Q: One glutamate, in an acidic helix of an N-acetyltransferase from Paenibacillus, sits among aromatic and basic side chains of a 68-residue minibinder. These are the two chains.

Target: MDRIRKMNVEDASLIAGWQYPEPYDLYSMDGSEEDIAELLNGDYVSARDDEGRLIGFYCTGISARVPGGYEAGIYDDNTLIDFGLGMKPKLTGQGHGVRFVEEGMGYVQTVFPGRGMRLVVAAFNGRAIRVYEKIGFRSICSFISLVNGVETEFICMVNDNAQLAPNTP

Starting binder: SARERASRVFLEVLLYMAEHLGSLAGAGPGFWAAAFKEALRVLARKYELSEEEQQIIRELWAEFRRSQ

Predicted structure:
Amino acid sequence: MDRIRKMNVEDASLIAGWQYPEPYDLYSMDGSEEDIAELLNGDYVSARDDEGRLIGFYCTGISARVPGGYEAGIYDDNTLIDFGLGMKPKLTGQGHGVRFVEEGMGYVQTVFPGRGMRLVVAAFNGRAIRVYEKIGFRSICSFISLVNGVETEFICMVNDNAQLAPNTP
Amino acid sequence: SARERASRVFLEVLLYMAEHLGSLAGAGPGFWAAAFKEALRVLARKYELSEEEQQIIRELWAEFRRSQ
Repeated sequence: MDRIRKMNVEDASLIAGWQYPEPYDLYSMDGSEEDIAELLNGDYVSARDDEGRLIGFYCTGISARVPGGYEAGIYDDNTLIDFGLGMKPKLTGQGHGVRFVEEGMGYVQTVFPGRGMRLVVAAFNGRAIRVYEKIGFRSICSFISLVNGVETEFICMVNDNAQLAPNTP
Repeated sequence: SARERASRVFLEVLLYMAEHLGSLAGAGPGFWAAAFKEALRVLARKYELSEEEQQIIRELWAEFRRSQ
């Protein structure tokens, strides 16, 4: 409960300023008024550790979507909850990913019980993809979207009740 | 007025985003903010929007996002 909190302006301002090192810099926001307003739009929650320190965020719904996904048709399935997340940059790559994603999934399952989940991840982000696969997400397709004018491949991954047998032929 | 002009341009911002959905860029959960910023940059230059008009458009966007 106190590990996951409604987004507030203080946390939004901190999160909007986070800088990810290359090649993950495409995930960085720029601290702009627009970034802060997006984080305060009602779709976001902050995540904290046992000491109450800000460690990341989760979001659901349209805020978690990537516009290129509409053209790819991945959002035609209305049974899945779109899931987005971000971990504090200095905590990434430190072995915290599985627990962080599991806590976010628990949050989503509490708010949207019985619903499967969909996320979109840049194809080059093998670290995140391995974490998602370990937790039971499976790739269902990929698509191209522009990031700062550069074609970037994204993977759509799904975790639902049918994933209890993910390798079923 | 500035508000009236900003409101008309805001509708064009939404149309621009819809028409260019696959080409507007960003990644991760903040993607919509990035897409909006690019659309506003383009239309602010096209219509030579004042800072007041741009700020009104930002407020309209924030309200639009909260209503979804």

How do they meet?

A: Every structure and binding outcome here is computed, and none is measured. That glutamate is target E34, which with D30, E33, D35 and E38 forms an acidic patch facing binder helices 2 and 3. Nearby, target I62, V66, P67 and Y70 offer a nonpolar surface. Changes are always in the binder, and each mutant is compared with the reference, the best design so far.

Q: Would you keep W32F/K37G or drop it?

A: Drop it; predicted binding suffers badly, and no reliable pose emerges. In helix 2, W32 lies against target I62, P67 and Y70 and hydrogen-bonds to the backbone of I62 and R65, while K37 forms salt bridges with target D30 and D35. Phenylalanine lacks the ring NH and glycine the charge, so either could be responsible.

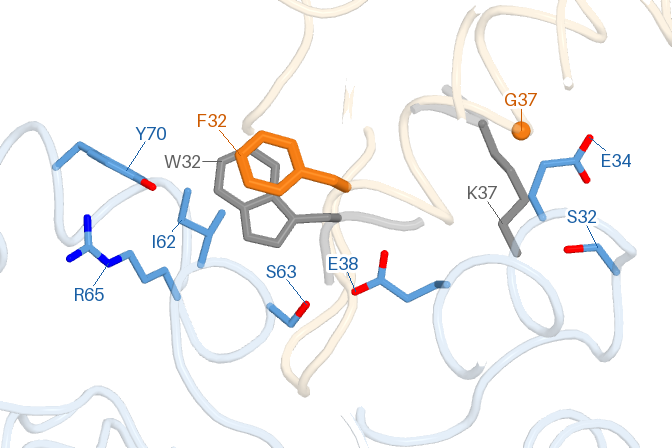
W32F/K37G near target S32, E34, I62 and Y70, with old side chains gray, new ones orange and target residues blue. Only one of the repeated predictions is pictured each time, with dashes for its possible hydrogen bonds; only those that persist from model to model count as bonds in the text.

Q: Is binding gained or reduced with L24V/A62V?

A: Reduced, by prediction. Loop position 24 only grazes the target either way. In helix 3, V62 sits more snugly against target A37 and W32 picks up target E38, but F31, W32 and R66 lose target V66, Y70 and N41 respectively. Those losses may outweigh the gains.

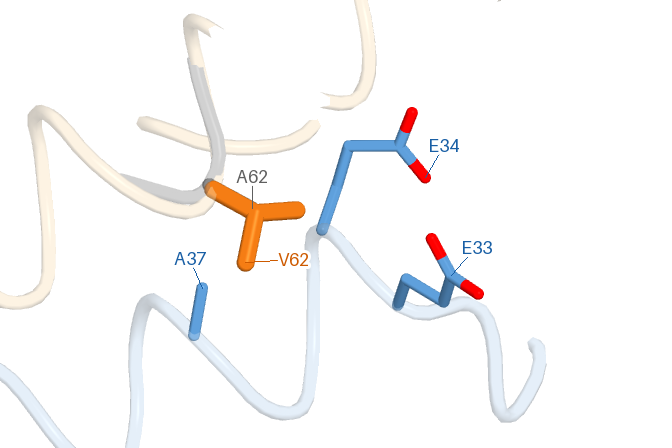
A62V by target E33, E34 and A37, with the old binder overlaid on the new pose.

Q: Is S23R/R66Q predicted to bind less well than the reference?

A: Yes, weaker binding is predicted. Loop position 23 still just brushes target L146. In helix 3, Q66 keeps the contact with target N41 and adds a hydrogen bond to target L40's backbone, so the contacts don't explain the decline.

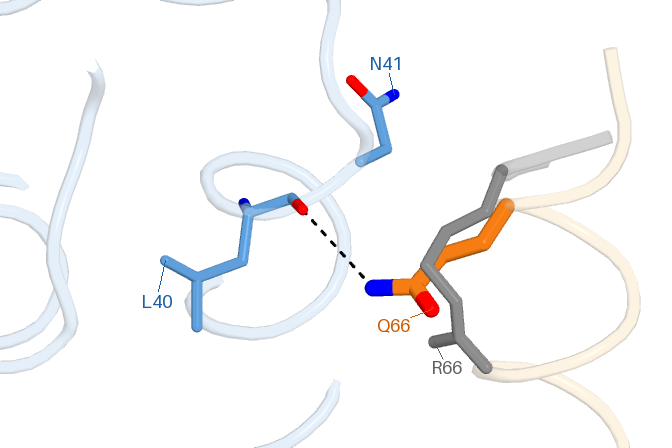
R66Q beside target L40 and N41.

Q: Keep or drop L21F/S23Y/G28F?

A: Drop it; modelled binding is far poorer, with no dependable placement. L21 rests on target P67 and Y70, while S23 and G28 hardly reach the target. Three new aromatic rings may crowd this loop.

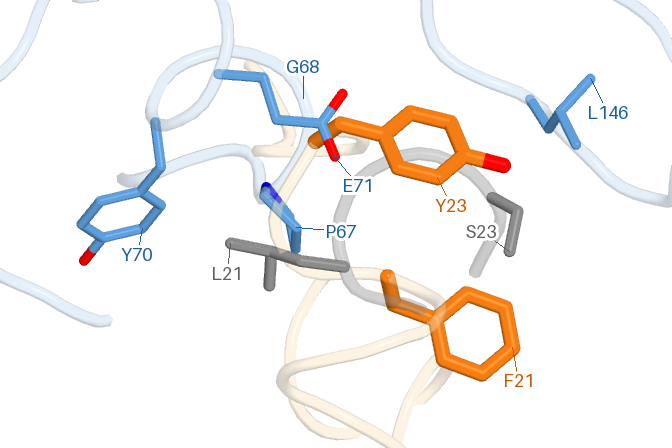
L21F/S23Y near target P67, Y70 and L146, with the mutant overlaid on the earlier pose.

Q: Does F31Y/A33G/F36K gain or reduce binding?

A: It sharply reduces predicted binding and leaves the pose uncertain. In the reference, F31 covers target V66 and P67, A33 meets target E34 and D35, and F36 leans on E34. Glycine may loosen helix 2, and lysine gives up a flat packing surface.

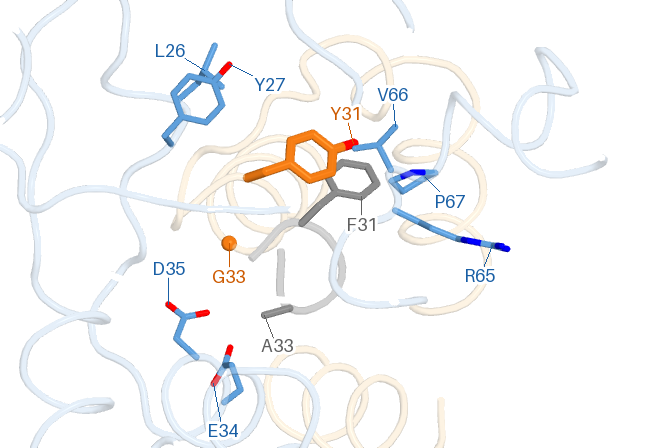
F31Y/A33G near target E34, D35, V66 and P67.

Q: Should G30I/R65S be expected to bind less well?

A: Yes, weaker binding is expected, and the placement is doubtful. Serine cannot reproduce R65's salt bridge from helix 3 to target E38, and probably misses its hydrogen bond to target S63. Isoleucine also adds bulk where loop G30 skims target M29.

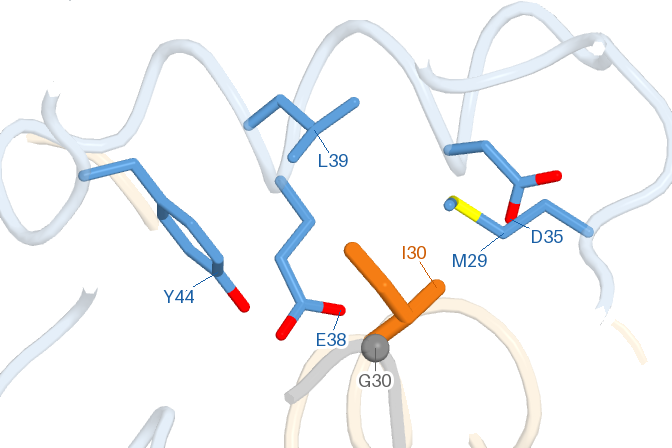
G30I near target M29, D35 and E38.

Q: Would you keep K37E/R66W?

A: No; computed binding suffers severely, without a convincing pose. Glutamate puts negative charge where K37 pairs with target D30 and D35, making repulsion likely. Tryptophan at 66, beside target N41, could contribute too.

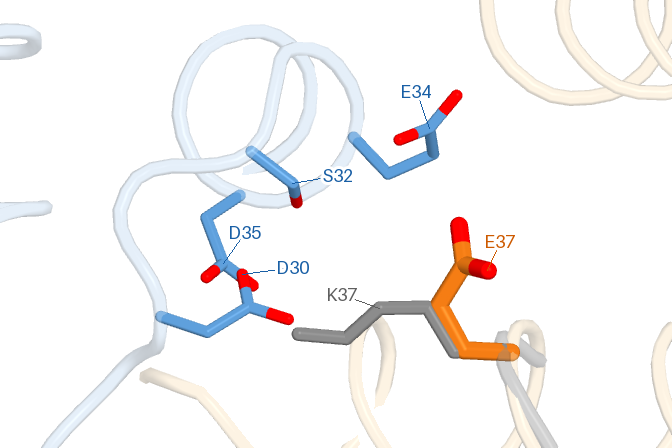
K37E among target D30, S32, E34 and D35.

Q: Is binding gained or reduced with S23K/R58G?

A: Reduced in the prediction, with no settled pose. S23 offers little contact, but R58 forms a salt bridge with target E34. Glycine removes that charge and may destabilize helix 3.

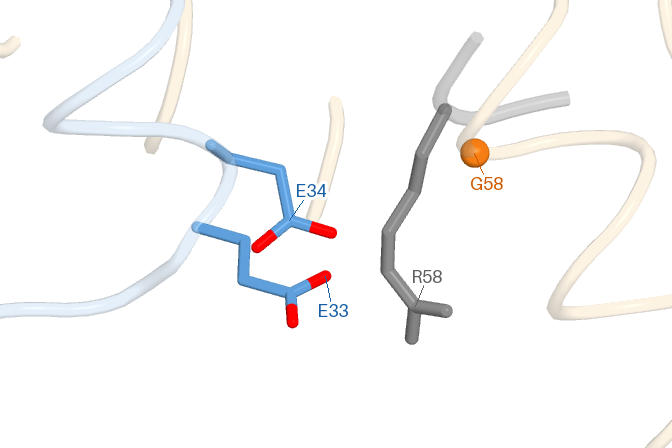
R58G opposite target E33 and E34.

Q: Is weaker binding predicted for L21Y/L24P?

A: Yes, much weaker binding is predicted, and the complex is unresolved. Tyrosine may fit target P67 and Y70 less neatly than leucine, and proline constrains the loop where L24 grazes target L146.

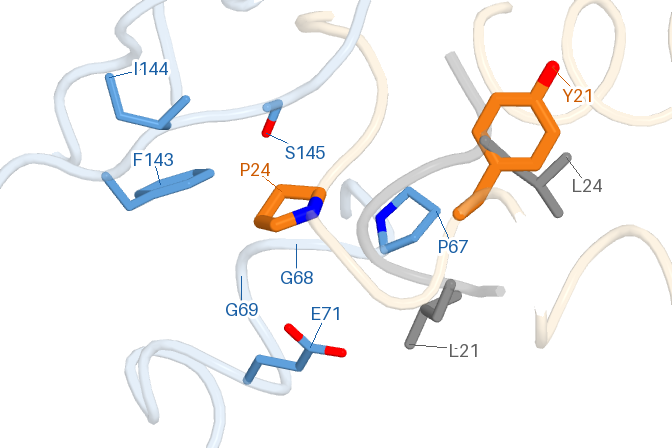
L21Y/L24P near target P67, E71 and S145.

Q: Keep or drop P29L/G30F/K37R?

A: Drop it; predicted binding falls steeply, with no trustworthy pose. Loop P29 nestles against target Y44 and F57, and large side chains at 29 and 30 may not fit. Arginine preserves K37's charge, though perhaps not its hydrogen bond to target S32.

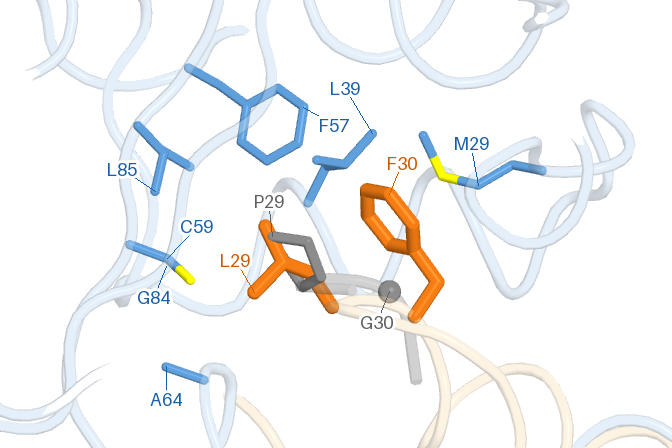
P29L/G30F near target M29, L39 and F57.

Q: Gained or reduced with L21K/A33D/A62M?

A: Greatly reduced, as modelled, and the binder finds no clear position. Aspartate at 33 would face target E34 and D35, probably repelling them, while lysine brings charge to L21's nonpolar contact. The effect of methionine near target A37 can't be separated out.

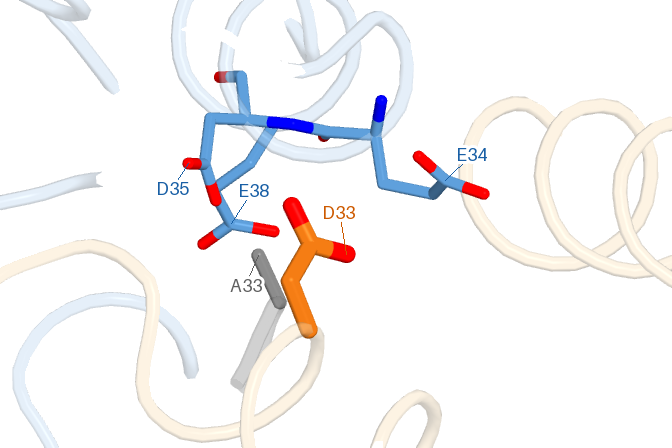
A33D beside target E34, D35 and E38.

Q: Is W32T/F36R expected to bind less well?

A: Yes, far weaker binding is expected, with an unreliable pose. Arginine might suit target E34, but it replaces F36's ring, and threonine is probably too small to span target I62, P67 and Y70 as W32 does.

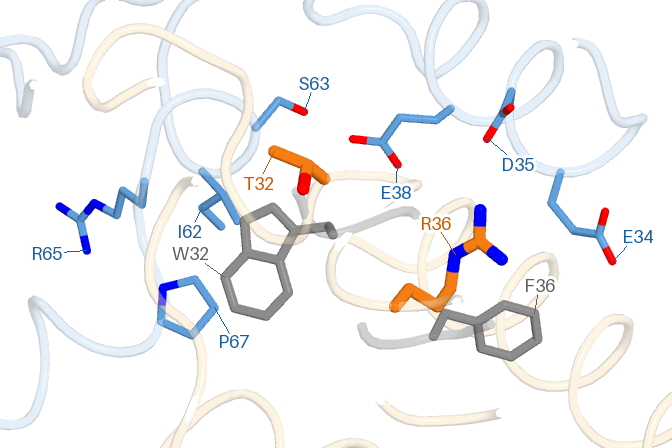
W32T/F36R near target E34, I62 and P67.

Q: Would you keep G26L/P29V/G30P or drop it?

A: Keep it; predicted binding improves, making this the reference. Binder L26 forms a backbone hydrogen bond with target N148, where glycine made only glancing contacts. V29 trades target Y44 and F57 for Y27 and M29, and bonds backbone to backbone with target L26. P30 settles against target M29, D35 and E38. F31 gains target F154, while A27 loses target Y27. The loop seems to seat better, though no single change can be credited.

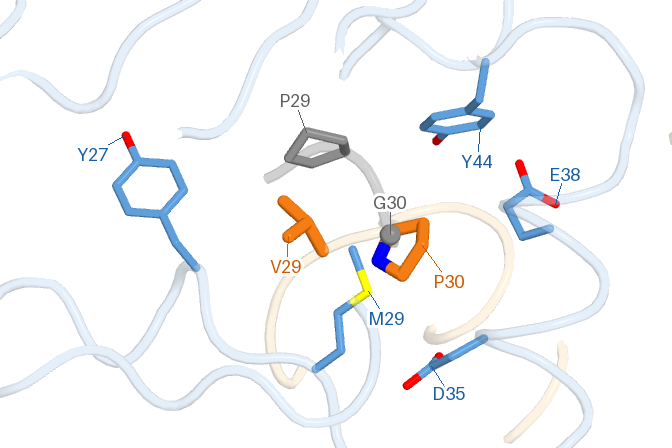
P29V/G30P near target Y27, M29, D35 and E38, with the old binder overlaid on the new pose.

Q: Is binding gained or reduced with G22D/A62Y?

A: Gained, by prediction, so both changes join the reference. Where alanine scarcely reaches target A37, Y62 lies along target E33, E34 and A37 and hydrogen-bonds to E33. That plausibly offsets loop D22 sitting near the like-charged target E71, and the loss of V29's backbone bond.

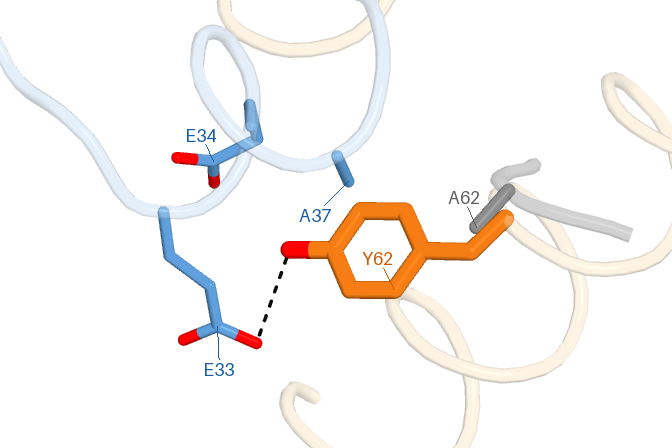
A62Y against target E33, E34 and A37.

Q: Is R3S/F31Y/K46E predicted to bind less well?

A: No, comparable binding is predicted, and the reference stays. Positions 3 and 46, in helices 1 and 2, have no lasting target contact. Y31 covers target V66 and P67 as phenylalanine does, suggesting that the earlier F31Y/A33G/F36K decline owes more to the other two changes.

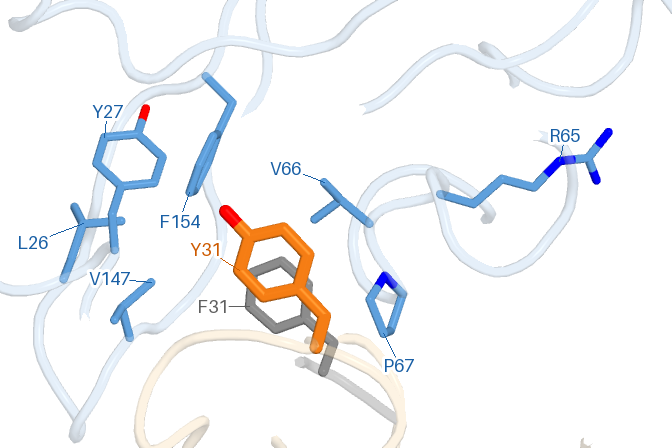
F31Y near target V66, P67 and F154.

Q: Keep or drop W32K/Y62I/R65N?

A: Drop it; computed binding suffers heavily, and no firm pose remains. The mutant gives up W32's ring against target I62 and Y70, Y62's hydroxyl at target E33, and R65's charge at target E38. Any of these could matter.

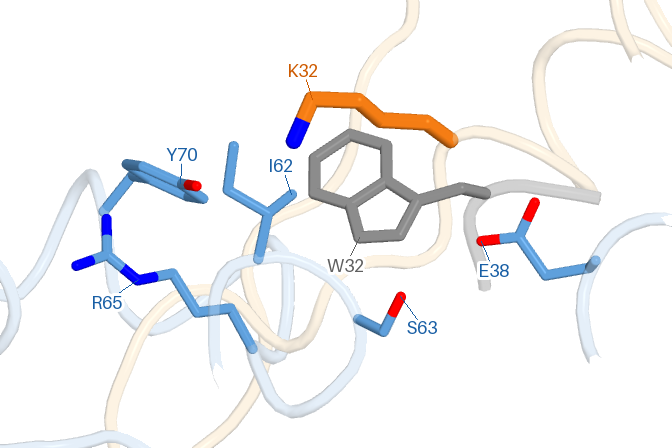
W32K near target I62, R65 and Y70, with the mutant overlaid on the earlier pose.

Q: Is binding gained or reduced with A27K/Q55R?

A: Neither; predicted binding is about the same, so the reference holds. Loop position 27 only brushes target N148 either way. In helix 3, R55 loses glutamine's hydrogen bond to target E33 without finding a steady partner, and Y62's bond to E33 also goes, apparently at little net cost.

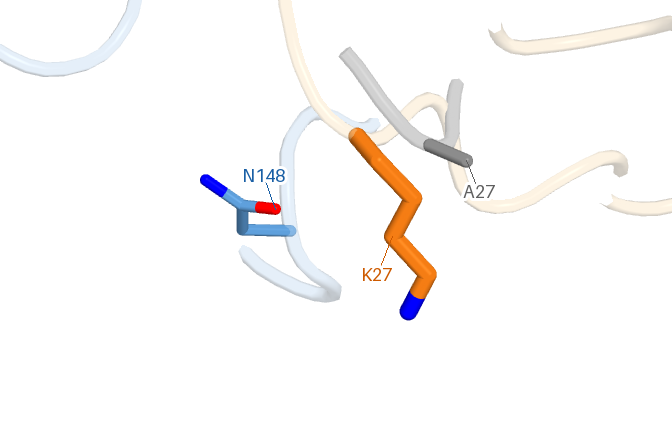
A27K beside target N148.

Q: Should A27K/A34S be expected to bind less well?

A: No; better binding is expected, and this becomes the reference. K27 grazes target V147 and N148, and position 34 in helix 2 has no stable target contact before or after. V29 regains its backbone bond to target L26, so the benefit may be indirect.

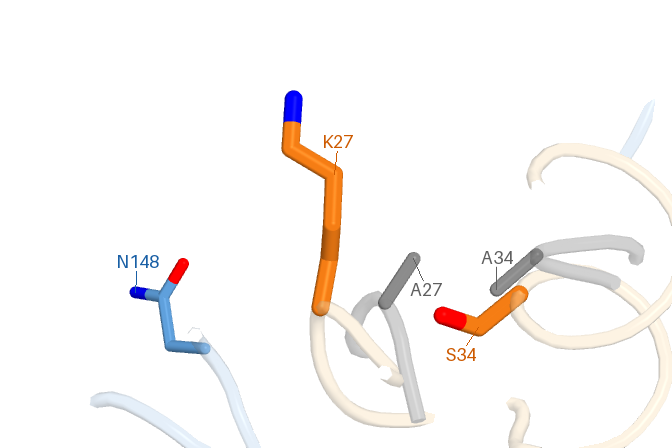
A27K/A34S, with target N148 drawn.

Q: Would you keep L24I/K27L/A35E?

A: No; modelled binding drops markedly, with no credible pose. L24 and K27 touch the target only lightly, and A35 in helix 2 has no steady contact, so the contacts explain little. Extra negative charge near an acidic target is one possibility.

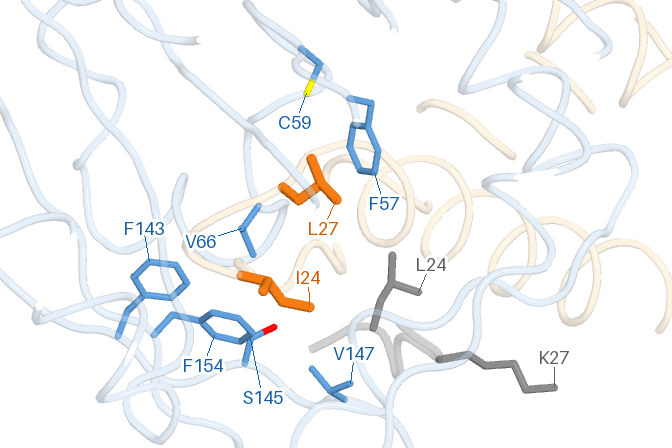
K27L/L24I near target V66, S145, V147 and F154, with the mutant overlaid on the earlier pose.

Q: Which design is best overall?

A: The one carrying G22D/G26L/A27K/P29V/G30P/A34S/A62Y. It is predicted to bind far better than the start, with a confidently modelled interface.

Final binder: SARERASRVFLEVLLYMAEHLDSLALKGVPFWASAFKEALRVLARKYELSEEEQQIIRELWYEFRRSQ

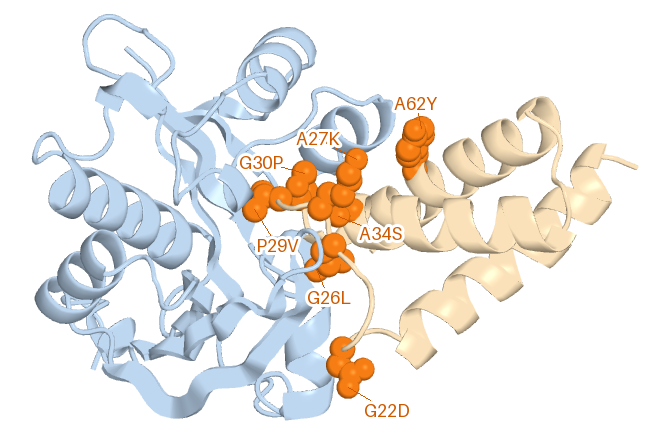
The final complex, with the target pale blue, the binder pale orange and side chains differing from the start as orange spheres.

Q: What does this target want from a binder?

A: The predictions favor nonpolar cover for target I62, V66, P67 and Y70: leucine at binder position 21, phenylalanine or tyrosine at 31, and tryptophan at 32, which also hydrogen-bonds to the target backbone. At the acidic patch they favor binder K37, R58 and R65 for salt bridges, with small A33 and aromatic F36 and Y62 against target E34. In the loop, they favor binder L26, V29 and P30 together, with backbone hydrogen bonds to the target.

They disfavor mutants that replace W32, remove those positive charges, put acids at 33 or 37, or bring aromatic bulk to 21 or 30. Because every mutant combines changes, these preferences for individual positions remain inferences.